# Designing a helical minibinder against an LPD29 domain

A phenylalanine in a surface loop is the landmark of this site on the LPD29 domain-containing protein from Pokkaliibacter. The starting binder, a pair of helices, lay across that loop and extended to the target's N-terminal helix. All structures and outcomes here were computed, and none was checked by experiment.

Target sequence: MNATDILAANKRFSDEVKRLSQATEYRHLQRTGAGDVYSTKLASRNIRASLKHRFPGHTFSVRMNGFTEIIVRWEGGPTRDEVHETIGAFRAGSYDTHQDMYIEHRTPWHQVFGSVKHIHLSHSRPARTEPGA

Starting binder: SREERELKEMIQSLQNEINFLEQAIKLLKKESGGGSSEESEDAEELRKQIKRLQAEIRSLQKELRKVEEEEERRRQ

The two are predicted to dock like this:
Amino acid sequence: MNATDILAANKRFSDEVKRLSQATEYRHLQRTGAGDVYSTKLASRNIRASLKHRFPGHTFSVRMNGFTEIIVRWEGGPTRDEVHETIGAFRAGSYDTHQDMYIEHRTPWHQVFGSVKHIHLSHSRPARTEPGA
Amino acid sequence: SREERELKEMIQSLQNEINFLEQAIKLLKKESGGGSSEESEDAEELRKQIKRLQAEIRSLQKELRKVEEEEERRRQ
């Protein structure tokens, strides 16, 4: 990897960080630097905000388990796939490694909104009303 | 403890990323022939990334000290 390739990758990363930081579609999310939080704690807050924003009629439990896992629990409502689609970008294993061929690097999303190594989704069906038929 | 191990691993991962960025800055200096005019702007952006990573490390180190202090008190 030469300096020109490094510069191009860094510029692309920085441009996307700036775009995400200023994007009005994400104004409900907290940006990195707004309170000296580490990435997992920021991710927990933003996962909760993302789910509230996309699924406002549903209640989710979002909890840190240690420092490397976030557990998301809910009943009924959206499917596991819909929730994963909404919050999957926070998971650390989803970043673009092409820009950082020598190390695993944060994606621009992780830099701006936080990341976590593991996300566990626990979806249950609500207790059913039994109408007798 | 598990929490100590997790925090130490997160800190080490960030330190590894800083080391990579420092090596990238060294490469930029070699490509510019040791001058610092144009290379200084690009290297400055990488240094800003390093500063953000160092700030996160400090936050994690603070959490690590809390965990270590709690474990010490429980043993007494």
């Amino acid at each position: 990897m030469n300096a020109t390739d490094i510069l191009a990758a860094n510029k692309r990363f920085s441009d996307e960080v700036k775009r995400l930081s200023q994007a009005t579609e994400y104004r409900h999310l907290q940006r990195t630097g707004a309170g000296d939080v580490y990435s997992t704690k920021l991710a927990s807050r933003n996962i909760r905000a993302s789910l509230k924003h996309r699924f406002p009629g549903h209640t989710f439990s979002v909890r840190m388990n240690g420092f490397t896992e976030i557990i998301v629990r809910w009943e009924g409502g959206p499917t596991r796939d819909e929730v994963h689609e909404t919050i999957g970008a926070f998971r650390a294993g989803s970043y673009d490694t092409h820009q950082d061929m020598y190390i695993e690097h944060r994606t621009p999303w992780h830099q701006v909104f936080g990341s976590v190594k593991h996300i566990h989704l626990s979806h249950s069906r609500p207790a059913r009303t039994e109408p007798g038929a | 403890s598990r929490e100590e191990r997790e925090l130490k691993e997160m800190i080490q991962s960030l330190q590894n990323e800083i080391n990579f960025l420092e090596q990238a800055i060294k490469l930029l200096k070699k490509e510019s022939g040791g001058g610092s005019s144009e290379e200084s702007e690009d290297a400055e952006e990488l240094r800003k990334q390093i500063k953000r990573l160092q700030a996160e490390i400090r936050s994690l180190q603070k959490e690590l000290r809390k965990v270590e202090e709690e474990e010490e008190r429980r043993r007494q």

Every substitution was made in the binder, and each variant was built from and compared with the best design so far.

## 1. Leu27Lys

Leu27, in the binder's first helix, grazed the target's Ala3 and Ile6. With lysine there, computed binding went down. The new side chain only brushed target Met1, and binder Phe20 lost contact with target Tyr102. The lysine may have brought a charge to a nonpolar patch without finding a partner.

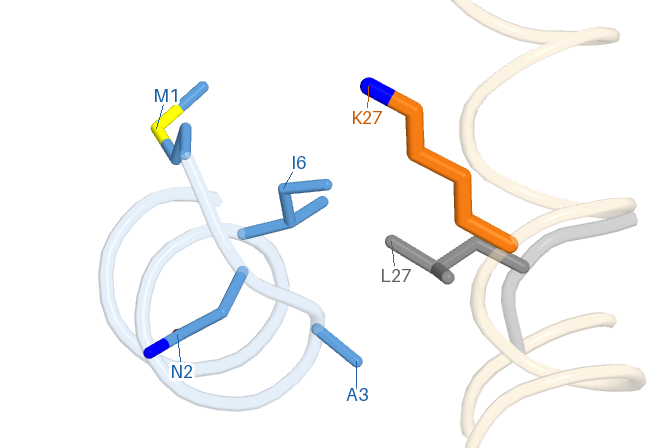
Leu27Lys near target Met1, Asn2, Ala3 and Ile6, with the old side chain gray, the new one orange and target residues blue. The close-ups each come from a single predicted structure, whose polar contacts are dashed; the text counts only contacts that most of the models share.

## 2. Glu56Gln

Glu56, in the second helix, lay against target Tyr38, hydrogen-bonded to the Ser39 backbone and formed a salt bridge with Arg106. The substitution was predicted to be deleterious. Glutamine kept only a hydrogen bond to Arg106, suggesting that the carboxylate held this region better than an amide of similar size.

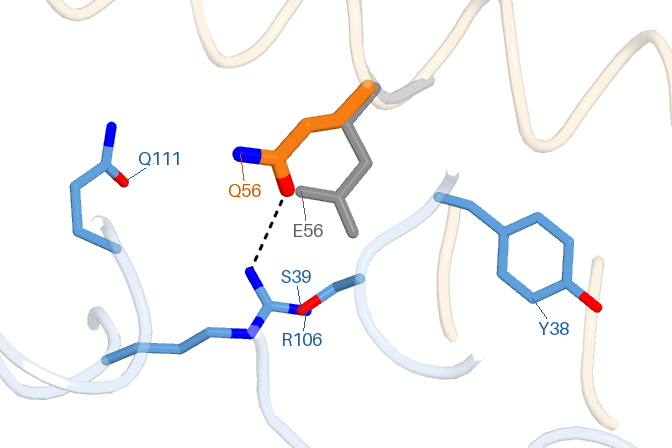
Glu56Gln with target Tyr38, Ser39, Arg106 and Gln111.

## 3. Leu7Ala, Glu56Asp and Glu63His

Binder Leu7 and Glu63 both touched target Phe67, while Glu63 and Glu56 met Tyr38. This variant scored far below the starting design and could not be placed reliably on the target. Disturbing the contacts of both aromatic rings may have been too much, but no single substitution could be blamed.

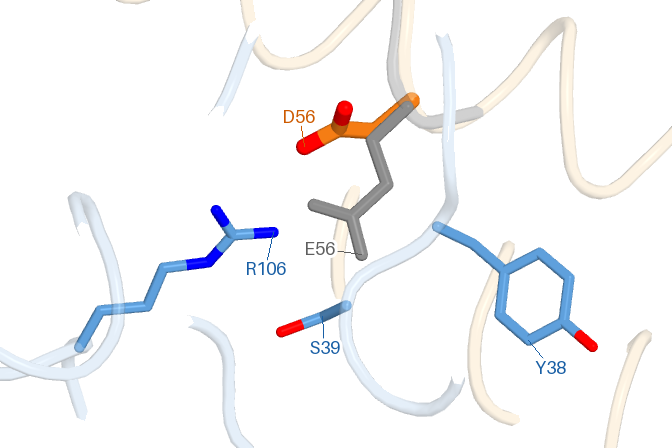
Glu56Asp, laid onto the earlier design's pose, with target Tyr38, Ser39 and Arg106.

## 4. Glu45Gly

Glu45, in the second helix, made glancing contact with target Asn10 and Ser14. Removing its side chain was predicted to be neutral. Glycine still skimmed Asn10, and binder Phe20 picked up target Met1. The glutamate probably contributed little, but its replacement was not kept.

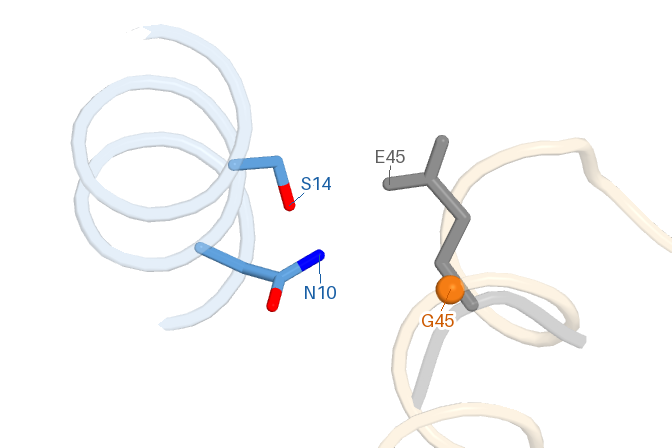
Glu45Gly beside target Asn10 and Ser14.

## 5. Arg2Met, Leu7Ile and Leu28Ala

Along the first helix, Arg2 brushed target Asn65, Leu7 met Phe67, and Leu28 rested on the target's own Leu7. Together the substitutions were expected to reduce affinity sharply, and no dependable binding arrangement emerged. Altering hydrophobic contacts at both ends of the helix was a plausible cause.

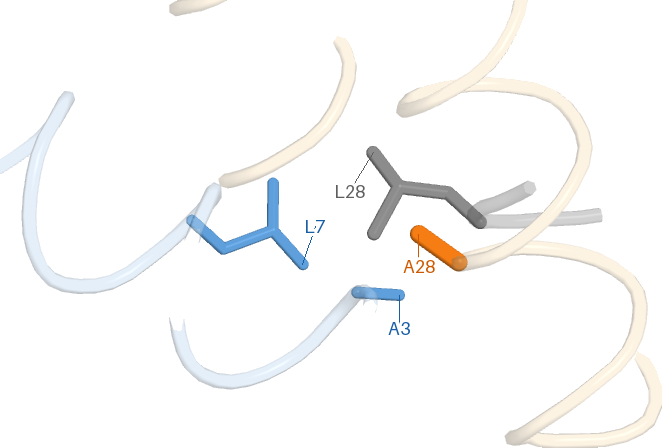
Leu28Ala near target Ala3 and Leu7.

## 6. Phe20Gln

Phe20, midway along the first helix, leaned on target Tyr102 and Ile103. Computed binding stayed about level, and the starting design was retained. Glutamine still reached Ile103, while binder Glu17 gained a salt bridge to target Arg106. The ring appeared dispensable, although that new pairing may have offset its loss.

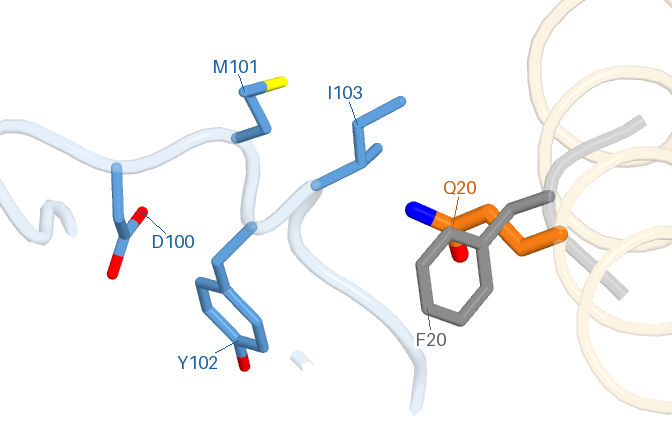
Phe20Gln with target Asp100, Met101, Tyr102 and Ile103.

## 7. Asp42Gln

Asp42, early in the second helix, touched only target Leu7. The substitution was computed to be favorable, and this became the best design so far. Glutamine lay along target Leu7 and Lys11 and hydrogen-bonded to Asn10 and the Leu7 backbone. Binder Glu17 and Glu39 also gained contacts with target Arg106 and Leu7, respectively. The extra methylene probably let the polar tip reach partners that aspartate could not.

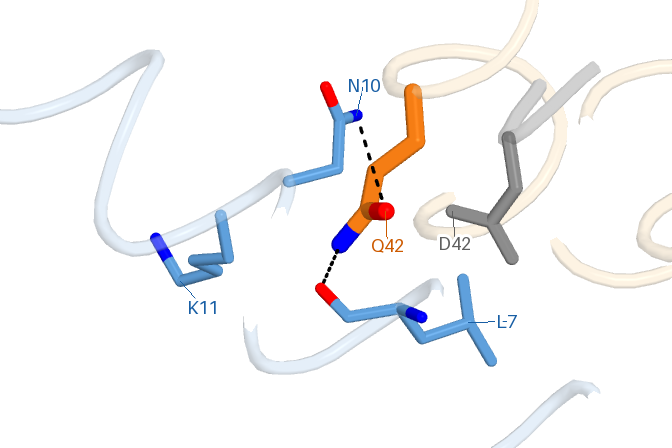
Asp42Gln against target Leu7, Asn10 and Lys11.

## 8. Phe20Leu, Arg52Gln and Leu60Met

Phe20 touched target Tyr102, Arg52 grazed Thr32 and Gln111, and Leu60 sat against Tyr38. The variant scored below the best design so far. Binder Gln52 met Thr32 and hydrogen-bonded to Gln111, and Met60 kept the Tyr38 contact, but Leu20 had no persistent partner. Disengagement at position 20 may have outweighed the gains, though its effect was not isolated.

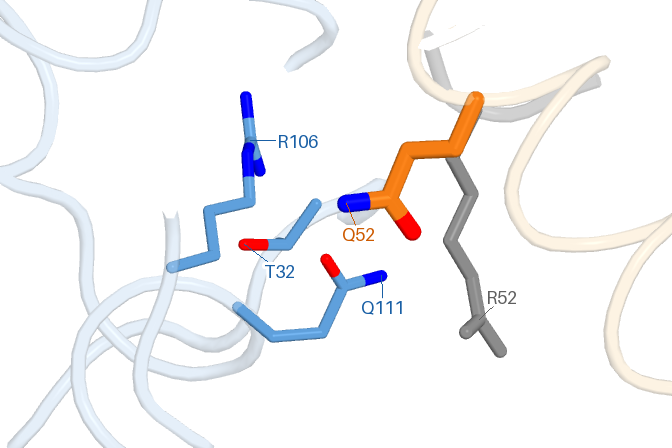
Arg52Gln with target Thr32, Arg106 and Gln111.

## 9. Met10Leu, Glu56Ala and Leu60Phe

Met10 rested on target Phe67, Glu56 engaged Tyr38 and Ser39, and Leu60 adjoined Tyr38. The combination was predicted to be strongly deleterious, leaving the binder's position uncertain. Alanine could not have supplied the glutamate's hydrogen bond, and the other replacements may have fitted the aromatic rings poorly.

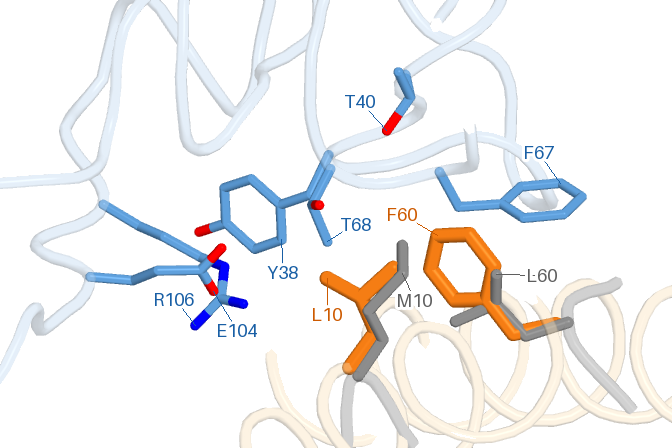
Met10Leu and Leu60Phe with target Tyr38, Thr40, Phe67, Thr68, Glu104 and Arg106.

## 10. Leu14Phe, Leu27Val and Glu63Phe

Leu14 skimmed target Arg106, Leu27 touched Ile6, and Glu63 spanned Tyr38 and Phe67. Computed binding went down steeply. Binder Phe14 found no lasting partner, Val27 met target Ala3 and Ile6, and Phe63 retained only Phe67. Binder Glu56 also left Tyr38, while Glu6 lost its bond to the Phe67 backbone and reached target Lys117 and His118. The bulky rings may have shifted the binder.

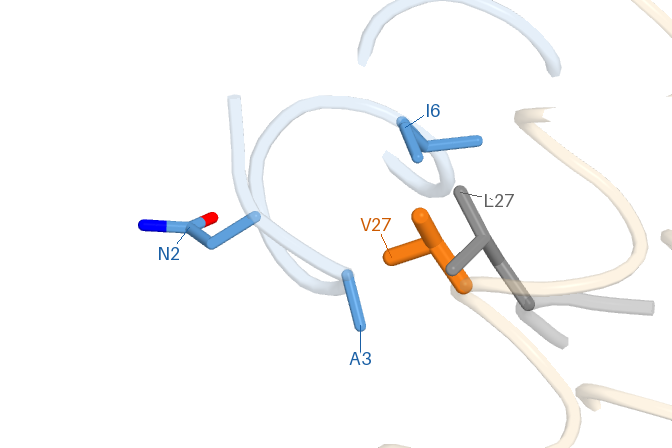
Leu27Val near target Asn2, Ala3 and Ile6.

## 11. Leu27Lys, Leu28Val and Ser32Leu

At the end of the first helix, Leu27 touched target Ile6, Leu28 touched Leu7, and Ser32 had no regular partner. The trio was expected to enhance affinity and was carried forward with Gln42. Binder Lys27 hydrogen-bonded to the target's Met1 backbone and lay along Asn2 and Ile6. Val28 covered target Ala3, Ile6 and Leu7, and Leu32 joined it over Ala3 and Leu7, although binder Glu17 lost its Arg106 contact.

Lysine alone had been predicted to be deleterious in the starting design. Broader hydrophobic coverage may have positioned it better here, but the credit belonged to the group.

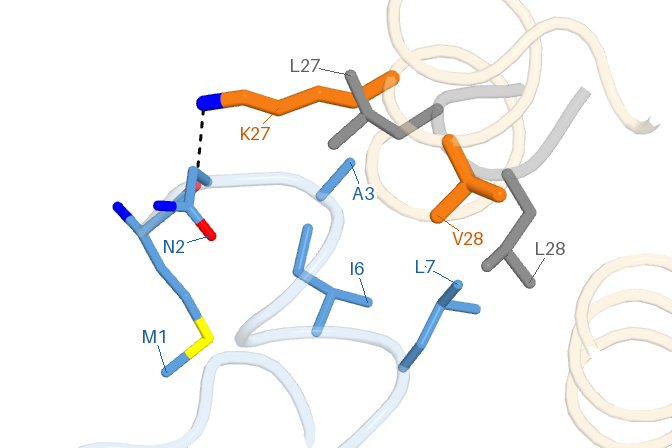
Leu27Lys and Leu28Val with target Met1, Asn2, Ala3, Ile6 and Leu7.

## 12. Phe20Met, Lys27Trp and Glu38Asp

Phe20 contacted target Tyr102 and Ile103, Lys27 engaged Met1, Asn2 and Ile6, and Glu38 brushed Lys11. These substitutions were computed to be unfavorable. Binder Met20 and Asp38 made no sustained contact, and Trp27 kept only Ile6. Binder Ala24 and Val28 both lost Ile6, with Val28 also leaving Ala3, so the large indole may have crowded its neighbors away.

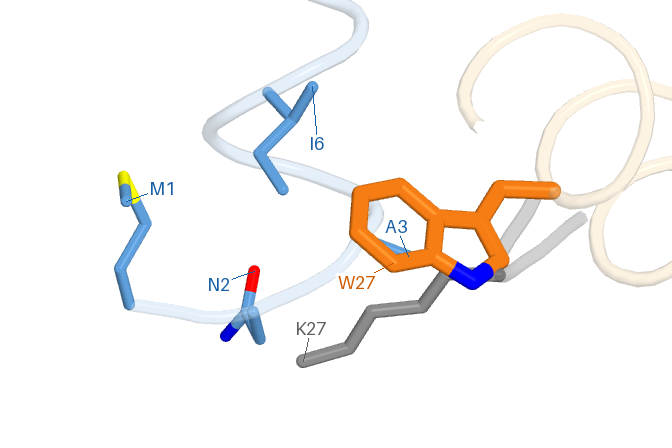
Lys27Trp beside target Met1, Asn2, Ala3 and Ile6.

## 13. Glu17Gln, Lys27Gln and Glu56Thr

Glu17 lay against target His105, Lys27 met the N-terminus, and Glu56 linked Tyr38, Ser39 and Arg106. The variant scored far below the best design so far. Binder Gln17 moved to Tyr102, Gln27 retained only Ile6, and Thr56 merely grazed target Gly35, Asp36 and Val37. Binder Met10, Leu32 and Glu63 lost target Phe67, Leu7 and Tyr38, respectively. Threonine's short reach may have contributed to this widespread loosening.

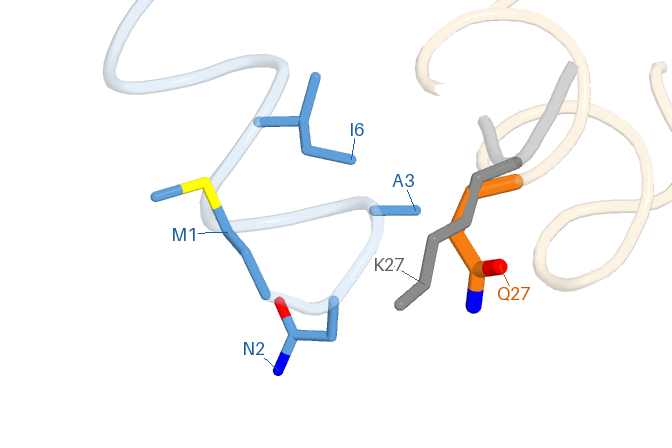
Lys27Gln near target Met1, Asn2, Ala3 and Ile6.

## 14. Glu6Tyr

Glu6, early in the first helix, hydrogen-bonded to the target's Phe67 backbone and to Thr68. This single substitution was expected to reduce affinity greatly. Tyrosine touched both residues but bonded to neither. Binder Met10 lost Phe67, and the distant Lys27 and Leu32 lost target Ile6 and Ala3. The glutamate's hydrogen bonds probably helped align the whole helix.

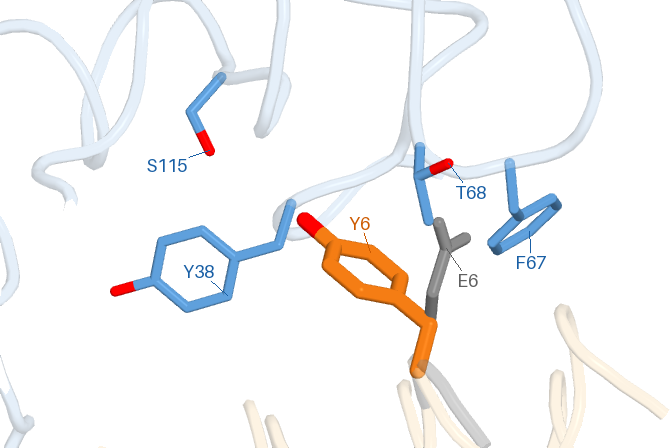
Glu6Tyr, with the old binder laid onto the new pose, near target Tyr38, Phe67, Thr68 and Ser115.

## 15. Val28Ile, Gln42Glu and Leu53Tyr

Val28 covered target Ala3, Ile6 and Leu7, Gln42 engaged Leu7, Asn10 and Lys11, and Leu53 skimmed Arg106. Computed binding was essentially unchanged, and the variant was set aside. Binder Ile28 kept Ile6 and Leu7, Tyr53 settled against Arg106, and Glu42 preserved a hydrogen bond to Asn10. This suggested that reach mattered more than charge at position 42.

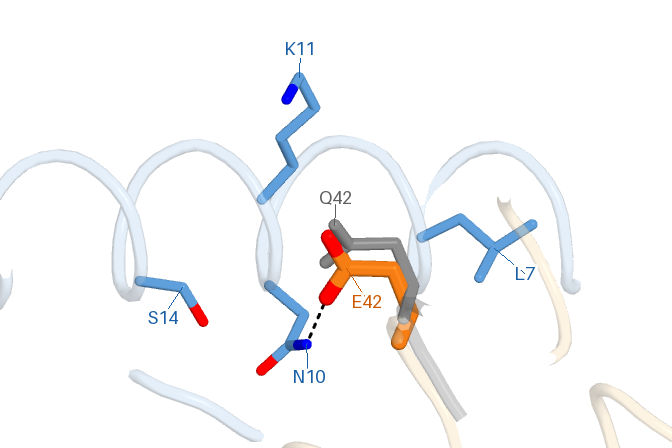
Gln42Glu with target Leu7, Asn10, Lys11 and Ser14.

## 16. Lys27Ser, Arg52Tyr and Leu53His

Lys27 bonded to the target's Met1 backbone, while Arg52 and Leu53 lightly touched Gln111 and Arg106, respectively. The set was predicted to be neutral and was not adopted. Binder Ser27 only brushed target Ala3 and Ile6, Tyr52 lay against Thr32 and Gln111, and His53 stayed marginal. Binder Glu56 lost its salt bridge, while Ser59 gained target Tyr38. Neither the lysine nor that bridge seemed essential, though the new contacts may have compensated.

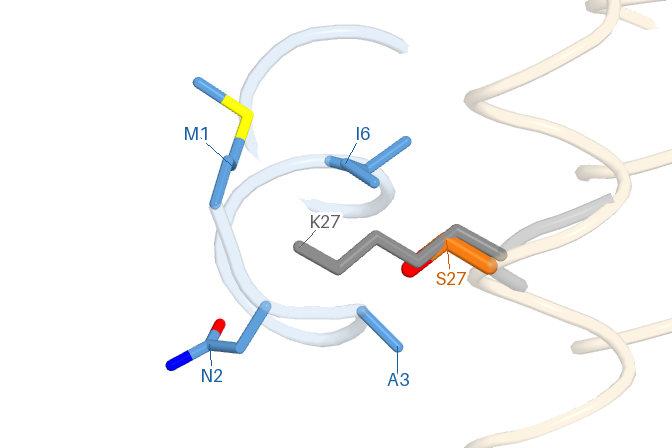
Lys27Ser beside target Met1, Asn2, Ala3 and Ile6.

## The resulting design

Variant 11 was the best overall, carrying Leu27Lys, Leu28Val, Ser32Leu and Asp42Gln. It scored above the starting design, and its interface was predicted with confidence.

Final binder: SREERELKEMIQSLQNEINFLEQAIKKVKKELGGGSSEESEQAEELRKQIKRLQAEIRSLQKELRKVEEEEERRRQ

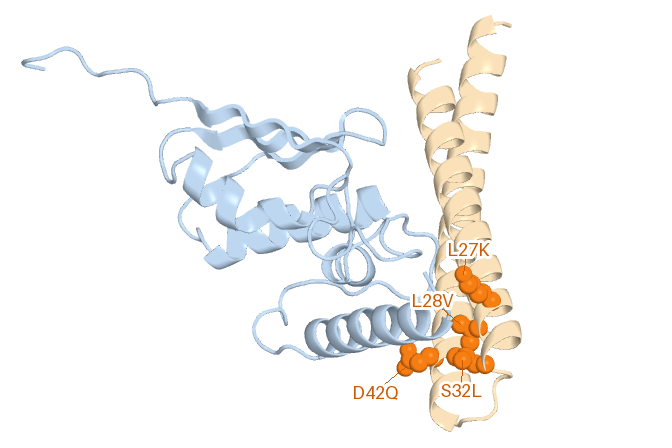
The final complex, with the target pale blue, the binder pale orange and side chains that differ from the start as orange spheres.

## What the target wants

At the target's Phe67 loop, the predictions favored a hydrogen-bonding glutamate at binder position 6, with binder Leu7 and Met10 against the ring. Around target Tyr38, they favored Glu56, supported by Leu60 and Glu63. The evidence was clearest for the glutamates at 6 and 56, since the others were changed only in combinations.

Along the target's N-terminal helix, the predictions favored aliphatic side chains at binder positions 28 and 32 over target Ala3, Ile6 and Leu7. Position 42 suited a polar side chain long enough to reach target Asn10, such as glutamine or, in one combination, glutamate. Binder Lys27 fitted alongside Val28 and Leu32, while position 45 tolerated glycine and position 20 tolerated glutamine.

The predictions argued against tyrosine at binder position 6, against neutralizing or shortening Glu56 and, less certainly, against tryptophan at 27 or several simultaneous changes around target Phe67 and Tyr38.